Mutating a helical minibinder against a DUF222 domain-containing protein

The chemical problem at this site was how to cover a patch of strands and loops where hydrophobic side chains sit beside arginines and a histidine. Burying the greasy parts is usually favorable, but a polar group that gets covered along with them needs a partner to replace the water it loses. The target was a DUF222 domain-containing protein from Actinomycetes, possibly just one domain of it, and the binder was a 74-residue minibinder with four helices. Every structure and outcome here was computed, and none rests on a binding measurement.

Target sequence: MAETSPIRAVSSAPPQHQQQQQQQQQQQQQQQPSTSAAAYARAQADLVAALTGTAPVPPGFDPDRIEIARNALLRKRAGEIARHWPRLRAELGEGFQVEFAEWAAHRPTGGAWRDGWDFARSLRARAVLTGIAAQELVERELLFRYDGTRPPRRRRAPGMARVNGHLLVQIAGHIRLFRL

Starting binder: SSSSSELSKEIVEFFASFSEDDMDVIRSLLPPGYENVDISKMSPEELKNLLFTLLKYHAEENGDEDAAAALAAA

The two are predicted to dock like this:
């Protein structure tokens, strides 16, 4: 009983043609969904890592265009941070985007609020956080507990800290600066 | 003494800025023995002493060495 299957038995290389069609369909169905999804996910992860500066540019992408996209993403992140950290932005002035971009070049975002916090802490660690930016960081430190990895959590207890030769006090979520 | 007088004024203004809900929070944060204090009747010097007592109590409860250093400088 020959399988003269109604489909494609007509091809004079019907075993080869039918085999190629069946093999293509089987390979596409079995490999393309899982292989394509896995390959797509890997390619997407590689591109995201390159755009965030944590991996090289993947093969098949124009490095100059990736760098343009990276810089645009860094400018967008800086703008979002400025909305949450307006005094940090104002104190650094025209240097804000450059300083942030250098700091964030190989750091994935943790969100604008945390990114600004980590950035401000890095400036403080280098002893270059001054003026109203230093006060802004101290205010956030007095209002919230932030360990650098978990989301900031509001402090319940009052607190105080010195900044710029003044005393900054937090009680019941209210901040006041006192001259000493 | 003029620096002390200006600090007292700033402290009075700080306490005056609190809503009644905020004042309830402040009362709950006071050390033991202060449950019946009427903050609205305090003099500016009493408010200053209250403020530093409150801050000292919570710095000690939390082991906050930076707050303790700031209090010592005040």
């Amino acid at each position: 009983m020959a399988e003269t299957s109604p489909i494609r038995a007509v091809s004079s290389a019907p075993p080869q043609h039918q085999q190629q069609q069946q093999q293509q369909q089987q390979q596409q169905q079995q490999q393309q969904p899982s292989t394509s999804a896995a390959a797509y996910a890997r390619a997407q992860a590689d591109l995201v890592a390159a755009l965030t500066g944590t991996a090289p540019v993947p093969p098949g992408f124009d490095p100059d265009r990736i760098e343009i996209a990276r810089n645009a993403l860094l400018r967008k992140r800086a703008g979002e941070i400025a909305r949450h950290w307006p005094r940090l932005r104002a104190e650094l002035g025209e240097g804000f985007q450059v300083e942030f971009a250098e700091w964030a070049a190989h750091r994935p975002t943790g969100g604008a609020w945390r990114d600004g916090w980590d950035f401000a802490r890095s400036l403080r660690a280098r002893a270059v956080l001054t003026g109203i930016a230093a006060q802004e960081l101290v205010e956030r430190e007095l209002l919230f507990r932030y360990d650098g990895t978990r989301p900031p959590r509001r402090r319940r207890a009052p607190g105080m800290a010195r900044v710029n030769g003044h005393l900054l006090v937090q009680i019941a979520g209210h901040i006041r600066l006192f001259r000493l | 003494s003029s620096s002390s007088s200006e600090l007292s004024k700033e402290i009075v203004e700080f306490f005056a800025s609190f809503s009644e809900d905020d004042m309830d929070v402040i009362r709950s944060l006071l050390p033991p023995g202060y449950e019946n204090v009427d903050i609205s009747k305090m003099s500016p010097e009493e408010l200053k002493n209250l403020l530093f007592t409150l801050l000292k109590y919570h710095a000690e409860e939390n082991g906050d060495e930076d707050a303790a250093a700031a209090l010592a400088a005040a």

In the starting model, the binder's helix 1 ran past the target's F178, touching it with L7, E10, I11 and F14. Helix 2 lay against the target's I171, A172, H174 and P158, helix 3 covered target residues including P158, M160, V169 and I171, and helix 4 reached the target's M160. All mutations below were made in the binder. Each mutant was compared with the working design, meaning the best one up to that point.

The D22N mutant probably bound the target less well, according to the prediction. D22, in the binder's helix 2, had rested against the target's H174 and hydrogen bonded to it. Asparagine kept the hydrogen bond but lost the close packing. The two side chains are nearly the same size, so a plausible reading is that this histidine prefers a charged carboxylate to a neutral amide. The working design kept D22.

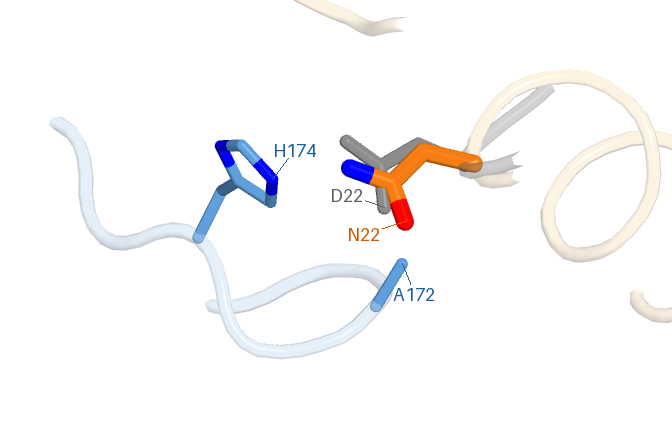
D22N near the target's A172 and H174, with the old side chain in gray, the new one in orange and the target's residues in blue. Here and below, any dashes link polar atoms that lie close in one sampled model; the text follows the consensus of the predictions, so the two can differ.

For E10F, the computed verdict was strongly destabilizing for binding. E10 in helix 1 had lain against the target's F178, and with phenylalanine there the binder could no longer be placed reliably on the target. Putting one aromatic ring beside another sounds attractive, but this spot also borders the target's R176 and strand backbone. It may be too polar or too cramped for a ring, though there was no trustworthy structure to check. The mutation was dropped.

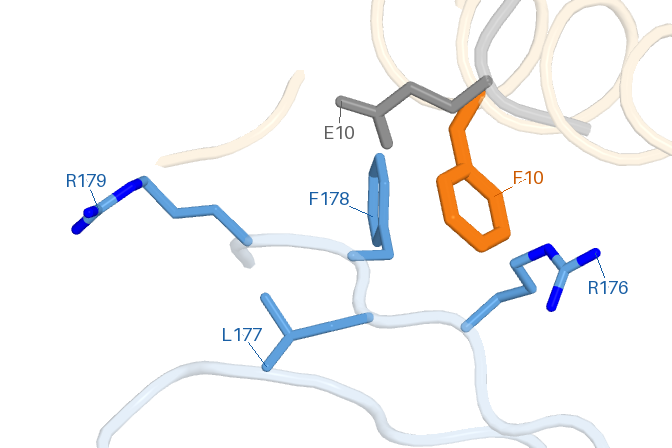
E10F beside the target's R176, L177, F178 and R179.

Carrying F14E, L29V and L71G, the binder was expected to attach much less firmly. F14 in helix 1 had spanned the target's I171, H174, R176 and F178, while L29 in helix 2 touched the target's P158 and L71 in helix 4 its M160. No dependable binding mode remained. All three mutations removed hydrophobic surface, and glycine also tends to weaken a helix, so the blame could not be divided among them. None was kept.

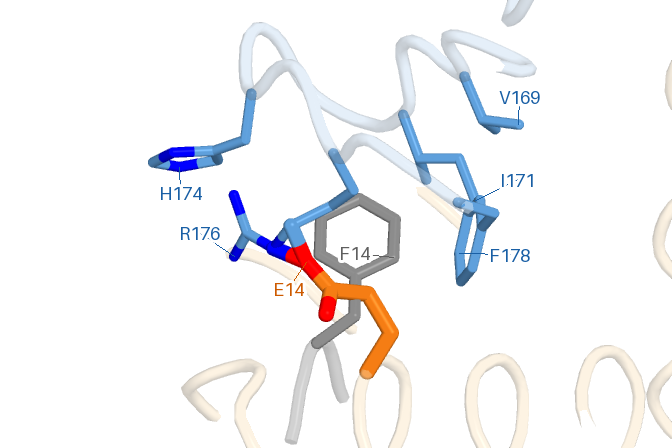
F14E among the target's V169, I171, H174, R176 and F178.

When D22Y was made in the binder, the predicted outcome was a steep decline. Tyrosine still lay against the target's H174 but did not hydrogen bond to it as the aspartate had, and the binder's I26 came away from the target's I171. The bulky ring may have pushed helix 2 off the surface. Taken with D22N, this suggested that the position suits a side chain that is both short and acidic, and D22 stayed.

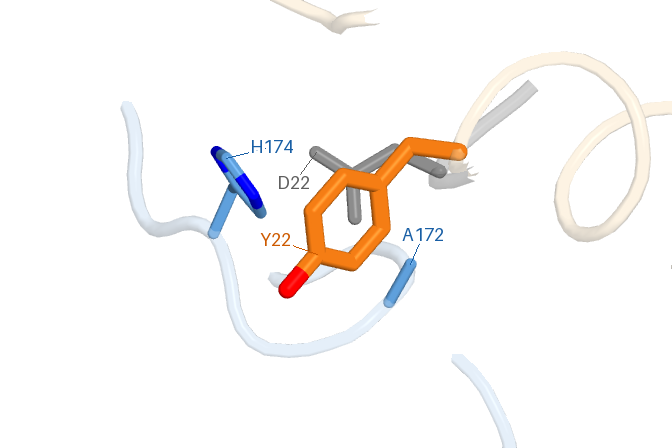
D22Y next to the target's A172 and H174.

The mutant combining E10W, F14E and L29D was predicted to bind far worse. The original residues had touched the target's F178, the patch around its I171, and its P158, respectively, whereas the mutant gave no credible complex. It brought a still larger ring to position 10 and put charges in place of hydrophobic contacts at 14 and 29. Any of these could have been enough, and the set was discarded.

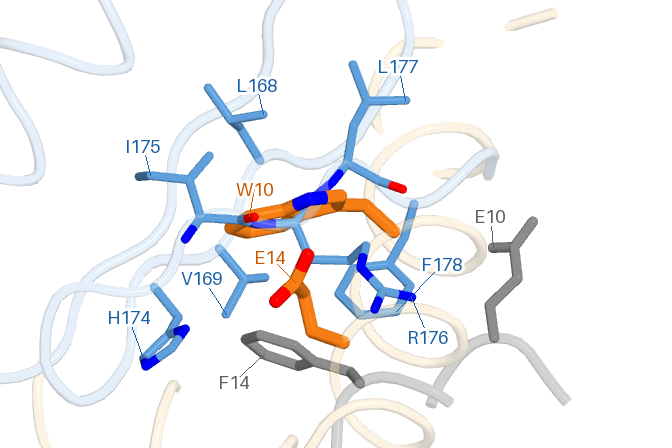
E10W and F14E, with the mutant laid onto the earlier design's pose, near the target's V169, H174, R176 and F178.

Next came E13Y with L51V and L54M, and the modelled effect on binding was destabilizing. E13 in helix 1 had only grazed the target's R176, and tyrosine found no lasting partner. In helix 3, position 51 moved from the target's F178 to its I171, while position 54 kept the target's P158 but let go of I171. The binder's F14, F15 and L55 picked up contacts, although L55 lost the target's V169. Such a mixed reshuffle did not point to one cause, and the starting sequence remained the working design.

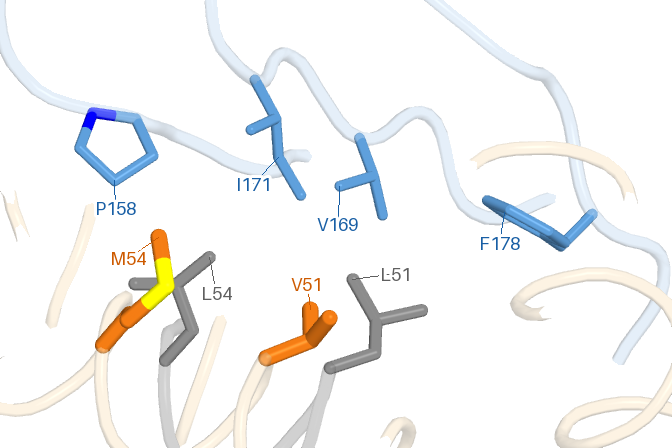
L51V and L54M facing the target's P158, V169, I171 and F178.

With F14Q alone, the binder was expected to hold on much less firmly. The phenylalanine had bridged the target's I171, H174, R176 and F178, and with glutamine the model found no convincing way to dock the binder. This mutant isolated position 14. A broad, rigid ring can cover hydrophobic side chains and the flat faces of histidine and arginine at once, which a flexible amide probably cannot match. F14 was retained.

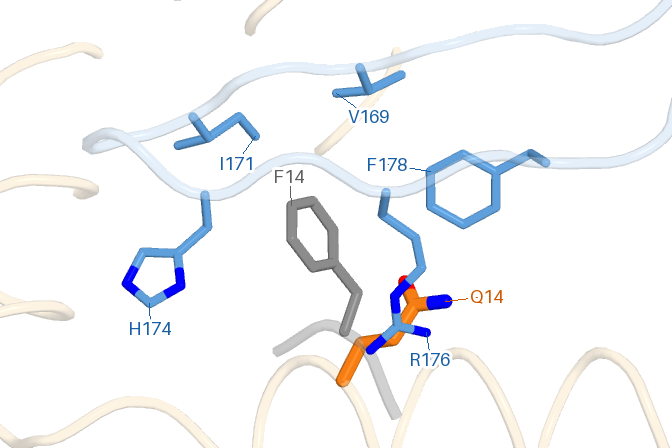
F14Q, with the mutant laid onto the earlier design's pose, among the target's V169, I171, H174, R176 and F178.

Changing I26 to glutamate, I26E, brought a predicted decline in binding. The isoleucine in helix 2 had sat against the target's I171, which glutamate only brushed. A carboxylate is costly to strip of water and gets nothing back from a hydrocarbon neighbor, which likely explains the loss. The working design kept I26.

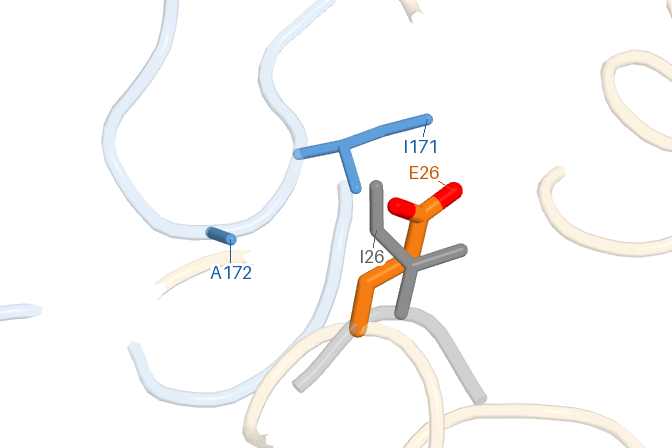
I26E beside the target's I171 and A172.

The L7F mutant probably bound better, going by the model. Both leucine and phenylalanine at this helix 1 position touched the target's F178, but the ring offers a broader face to an aromatic partner. Helix 3 adjusted too: the binder's L51 traded the target's F178 for I171, L55 gained the target's P158, and H58 reached its A157. The benefit may have come from the ring itself or from this resettling. L7F was carried into the working design.

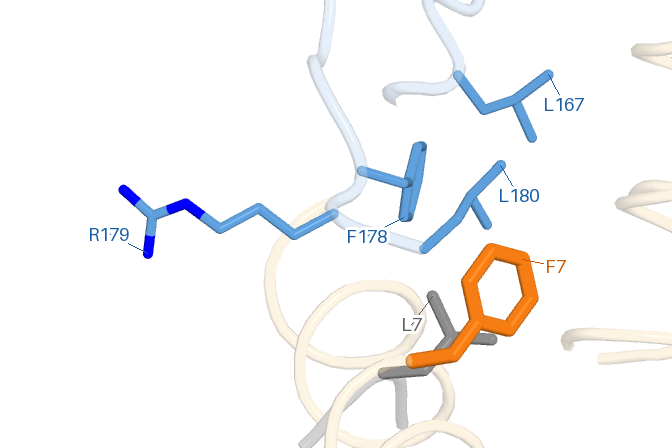
L7F near the target's L167, F178, R179 and L180.

For D64S, the computed verdict was roughly neutral. D64, in the loop after helix 3, had touched the target's A161 and hydrogen bonded to the backbone of its R162. Serine gave up both and rested against the target's M160 instead. Either the new contact made up for the old ones, or this loop residue contributed little to begin with. The working design stayed as it was.

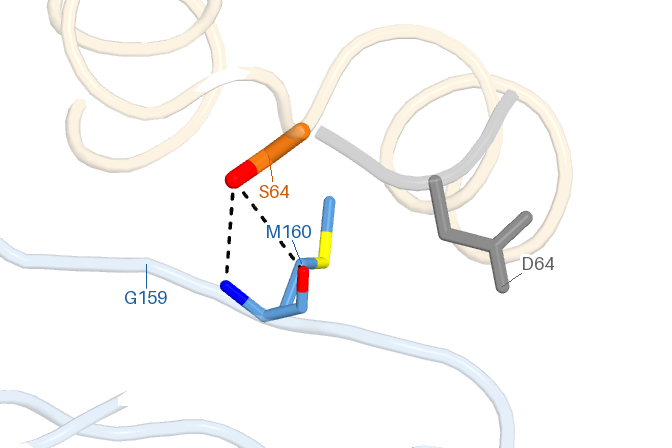
D64S, with the old binder laid onto the new pose, by the target's G159 and M160.

Carrying E13K, E61R and D64Y, the binder was predicted to attach far less firmly. In the working design, its E13 formed a salt bridge with the target's R176, and E61 in helix 3 formed one with the target's R145. Lysine now put a positive charge close to R176, arginine at 61 had no stable partner, and tyrosine at 64 left the target's A161 and R162 for G159. The whole binder shifted, and its N62 and A67 lost their contacts. Reversing charges opposite arginines is an obvious suspect, but the tyrosine was not tested separately. All three were dropped.

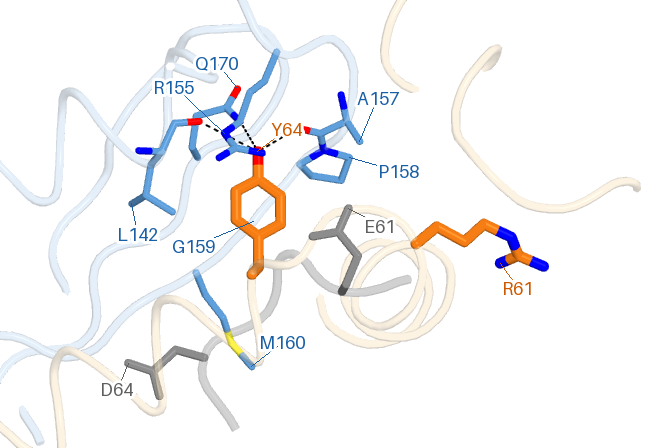
D64Y and E61R, with the old binder laid onto the new pose, near target residues including R155, P158, G159 and M160.

When E10S, F14H and L55F were introduced together, the predicted outcome was a sharp decline. E10 had touched the target's F178, F14 its V169, I171, R176 and F178, and L55 in helix 3 its V169 and the stretch from P158 to M160. The mutant could not be docked with any certainty. Histidine is smaller and more polar than phenylalanine, so harm at 14 would fit with F14Q, but crowding at 55 or the short serine at 10 could also have contributed. None was adopted.

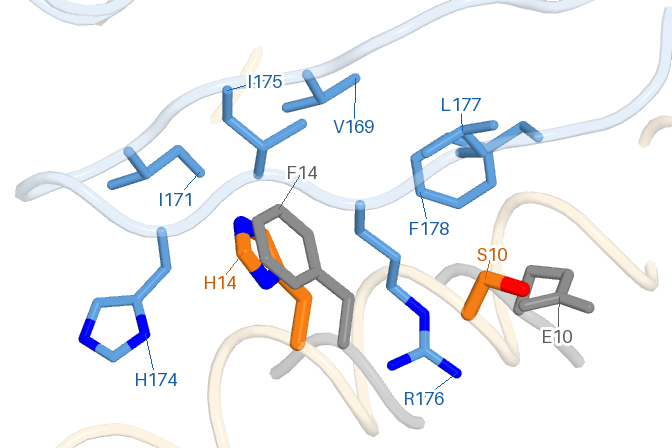
F14H and E10S near the target's V169, I171, H174, R176 and F178.

The E10N mutant came out as a probably better binder in the prediction. Asparagine kept the glutamate's contact with the target's F178 and added hydrogen bonds to the target's R176 and the backbone of its L177. A short amide can both donate and accept hydrogen bonds, so it seems well matched to a strand edge, where the phenylalanine tried earlier could do neither. The gain came despite lost contacts at the binder's D22, V25 and N62. E10N joined L7F in the working design.

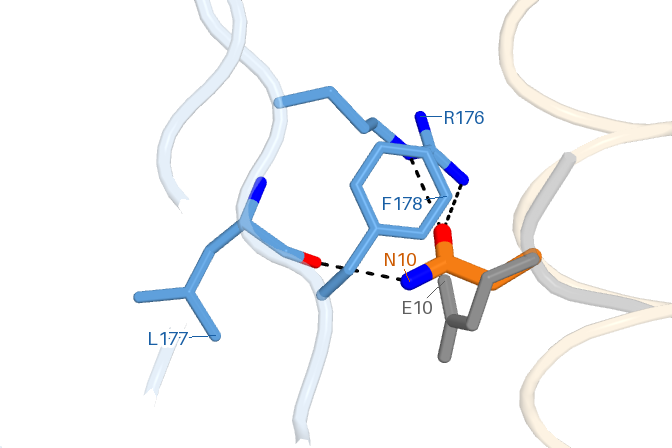
E10N alongside the target's R176, L177 and F178.

With I11V, the modelled effect on binding was about neutral. Valine in helix 1 touched the target's F178 just as isoleucine had. Elsewhere, the binder's D22 settled back against the target's H174, and L51 slipped off the target's I171. The extra carbon of isoleucine apparently mattered little, and I11 was left in place.

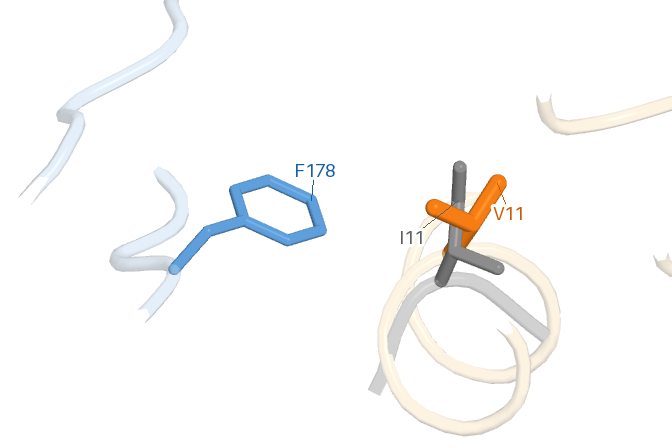
I11V next to the target's F178.

Carrying N10K, the binder was expected to attach much less firmly. Lysine still reached the target's F178, but the hydrogen bonds to its R176 and L177 were gone. The binder's E13 also lost its salt bridge with R176, and L51 its contact with the target's I171, while the binder's S17 gained a hydrogen bond to R176. A long cation beside that arginine probably upset the polar network. Since glutamate, phenylalanine and lysine all fared worse than asparagine, simply reaching F178 did not seem to be what counted here. N10 stayed.

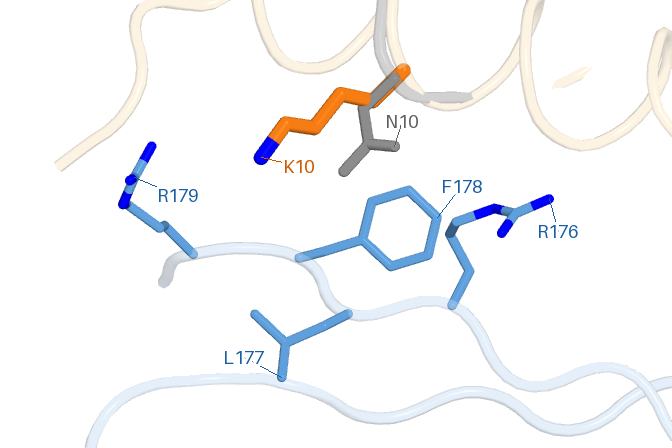
N10K beside the target's R176, L177, F178 and R179.

The binder then received L29Q, L51F and L55M, and the predicted outcome was an improvement. L29 had only skimmed the target's R156 and P158, whereas glutamine lay against P158 and hydrogen bonded to the R156 backbone. L51 had touched only the target's I171, and phenylalanine extended this to V169 and F178. Methionine kept all of L55's partners and added the target's I171, perhaps because an unbranched chain adapts more easily. The binder's F7 also reached the target's L167, and D22 and V25 its A172. Fuller hydrophobic coverage with a polar anchor at the rim is a reasonable explanation, but no single mutation could be credited. All three were carried forward.

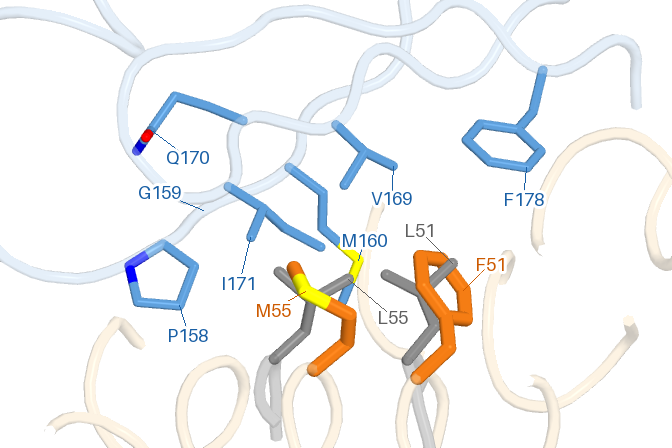
L55M and L51F against the target's P158, G159, M160, V169, I171 and F178.

Made in this working design, the F14Q mutant probably bound worse, by the model's estimate. The ring had covered the target's V169, I171, H174, I175, R176 and F178. Glutamine kept R176 and F178 and hydrogen bonded to the V169 backbone, but left the rest. The binder's N10 also lost its hydrogen bonds, and Q29 came off the target's P158. Unlike in the starting sequence, a modelled complex survived, perhaps because the other contacts had grown stronger. Still, a new hydrogen bond did not make up for the ring, and F14 was kept.

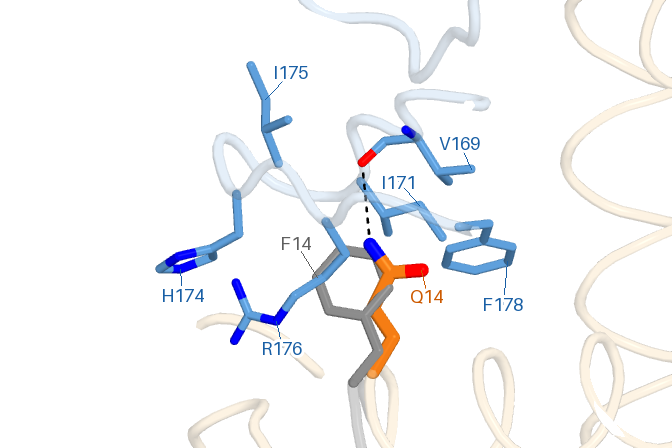
F14Q among the target's V169, I171, H174, I175, R176 and F178.

The best design overall therefore carried L7F, E10N, L29Q, L51F and L55M. It was predicted to bind far better than the start, and its interface was modelled with confidence.

Final binder: SSSSSEFSKNIVEFFASFSEDDMDVIRSQLPPGYENVDISKMSPEELKNLFFTLMKYHAEENGDEDAAAALAAA

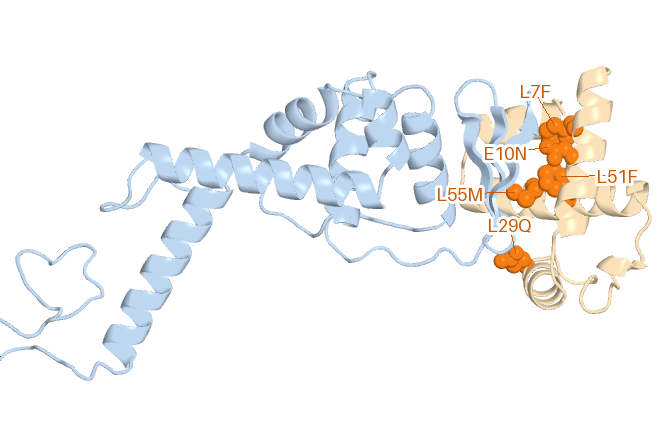
The final complex, with the target in pale blue, the binder in pale orange and the side chains that differ from the start as orange spheres.

For this target, the predictions favored broad hydrophobic cover over V169, I171 and F178. On the binder, that meant phenylalanine at 14 above all, phenylalanine at 7, and a hydrophobic residue at 26, with isoleucine or valine serving about equally at 11. F51 and M55 extended that cover, although their support came only as a set with Q29. Around the edge, the predictions favored well-matched polar groups: asparagine at 10 for the target's R176 and L177 backbone, aspartate at 22 for its H174 and, less certainly, glutamate at 13 for R176 and glutamine at 29 for the R156 backbone. They argued against polar replacements at 14 or 26, bulky rings at 10 or 22, loss of the acid at 22, and positive charge near the target's R176.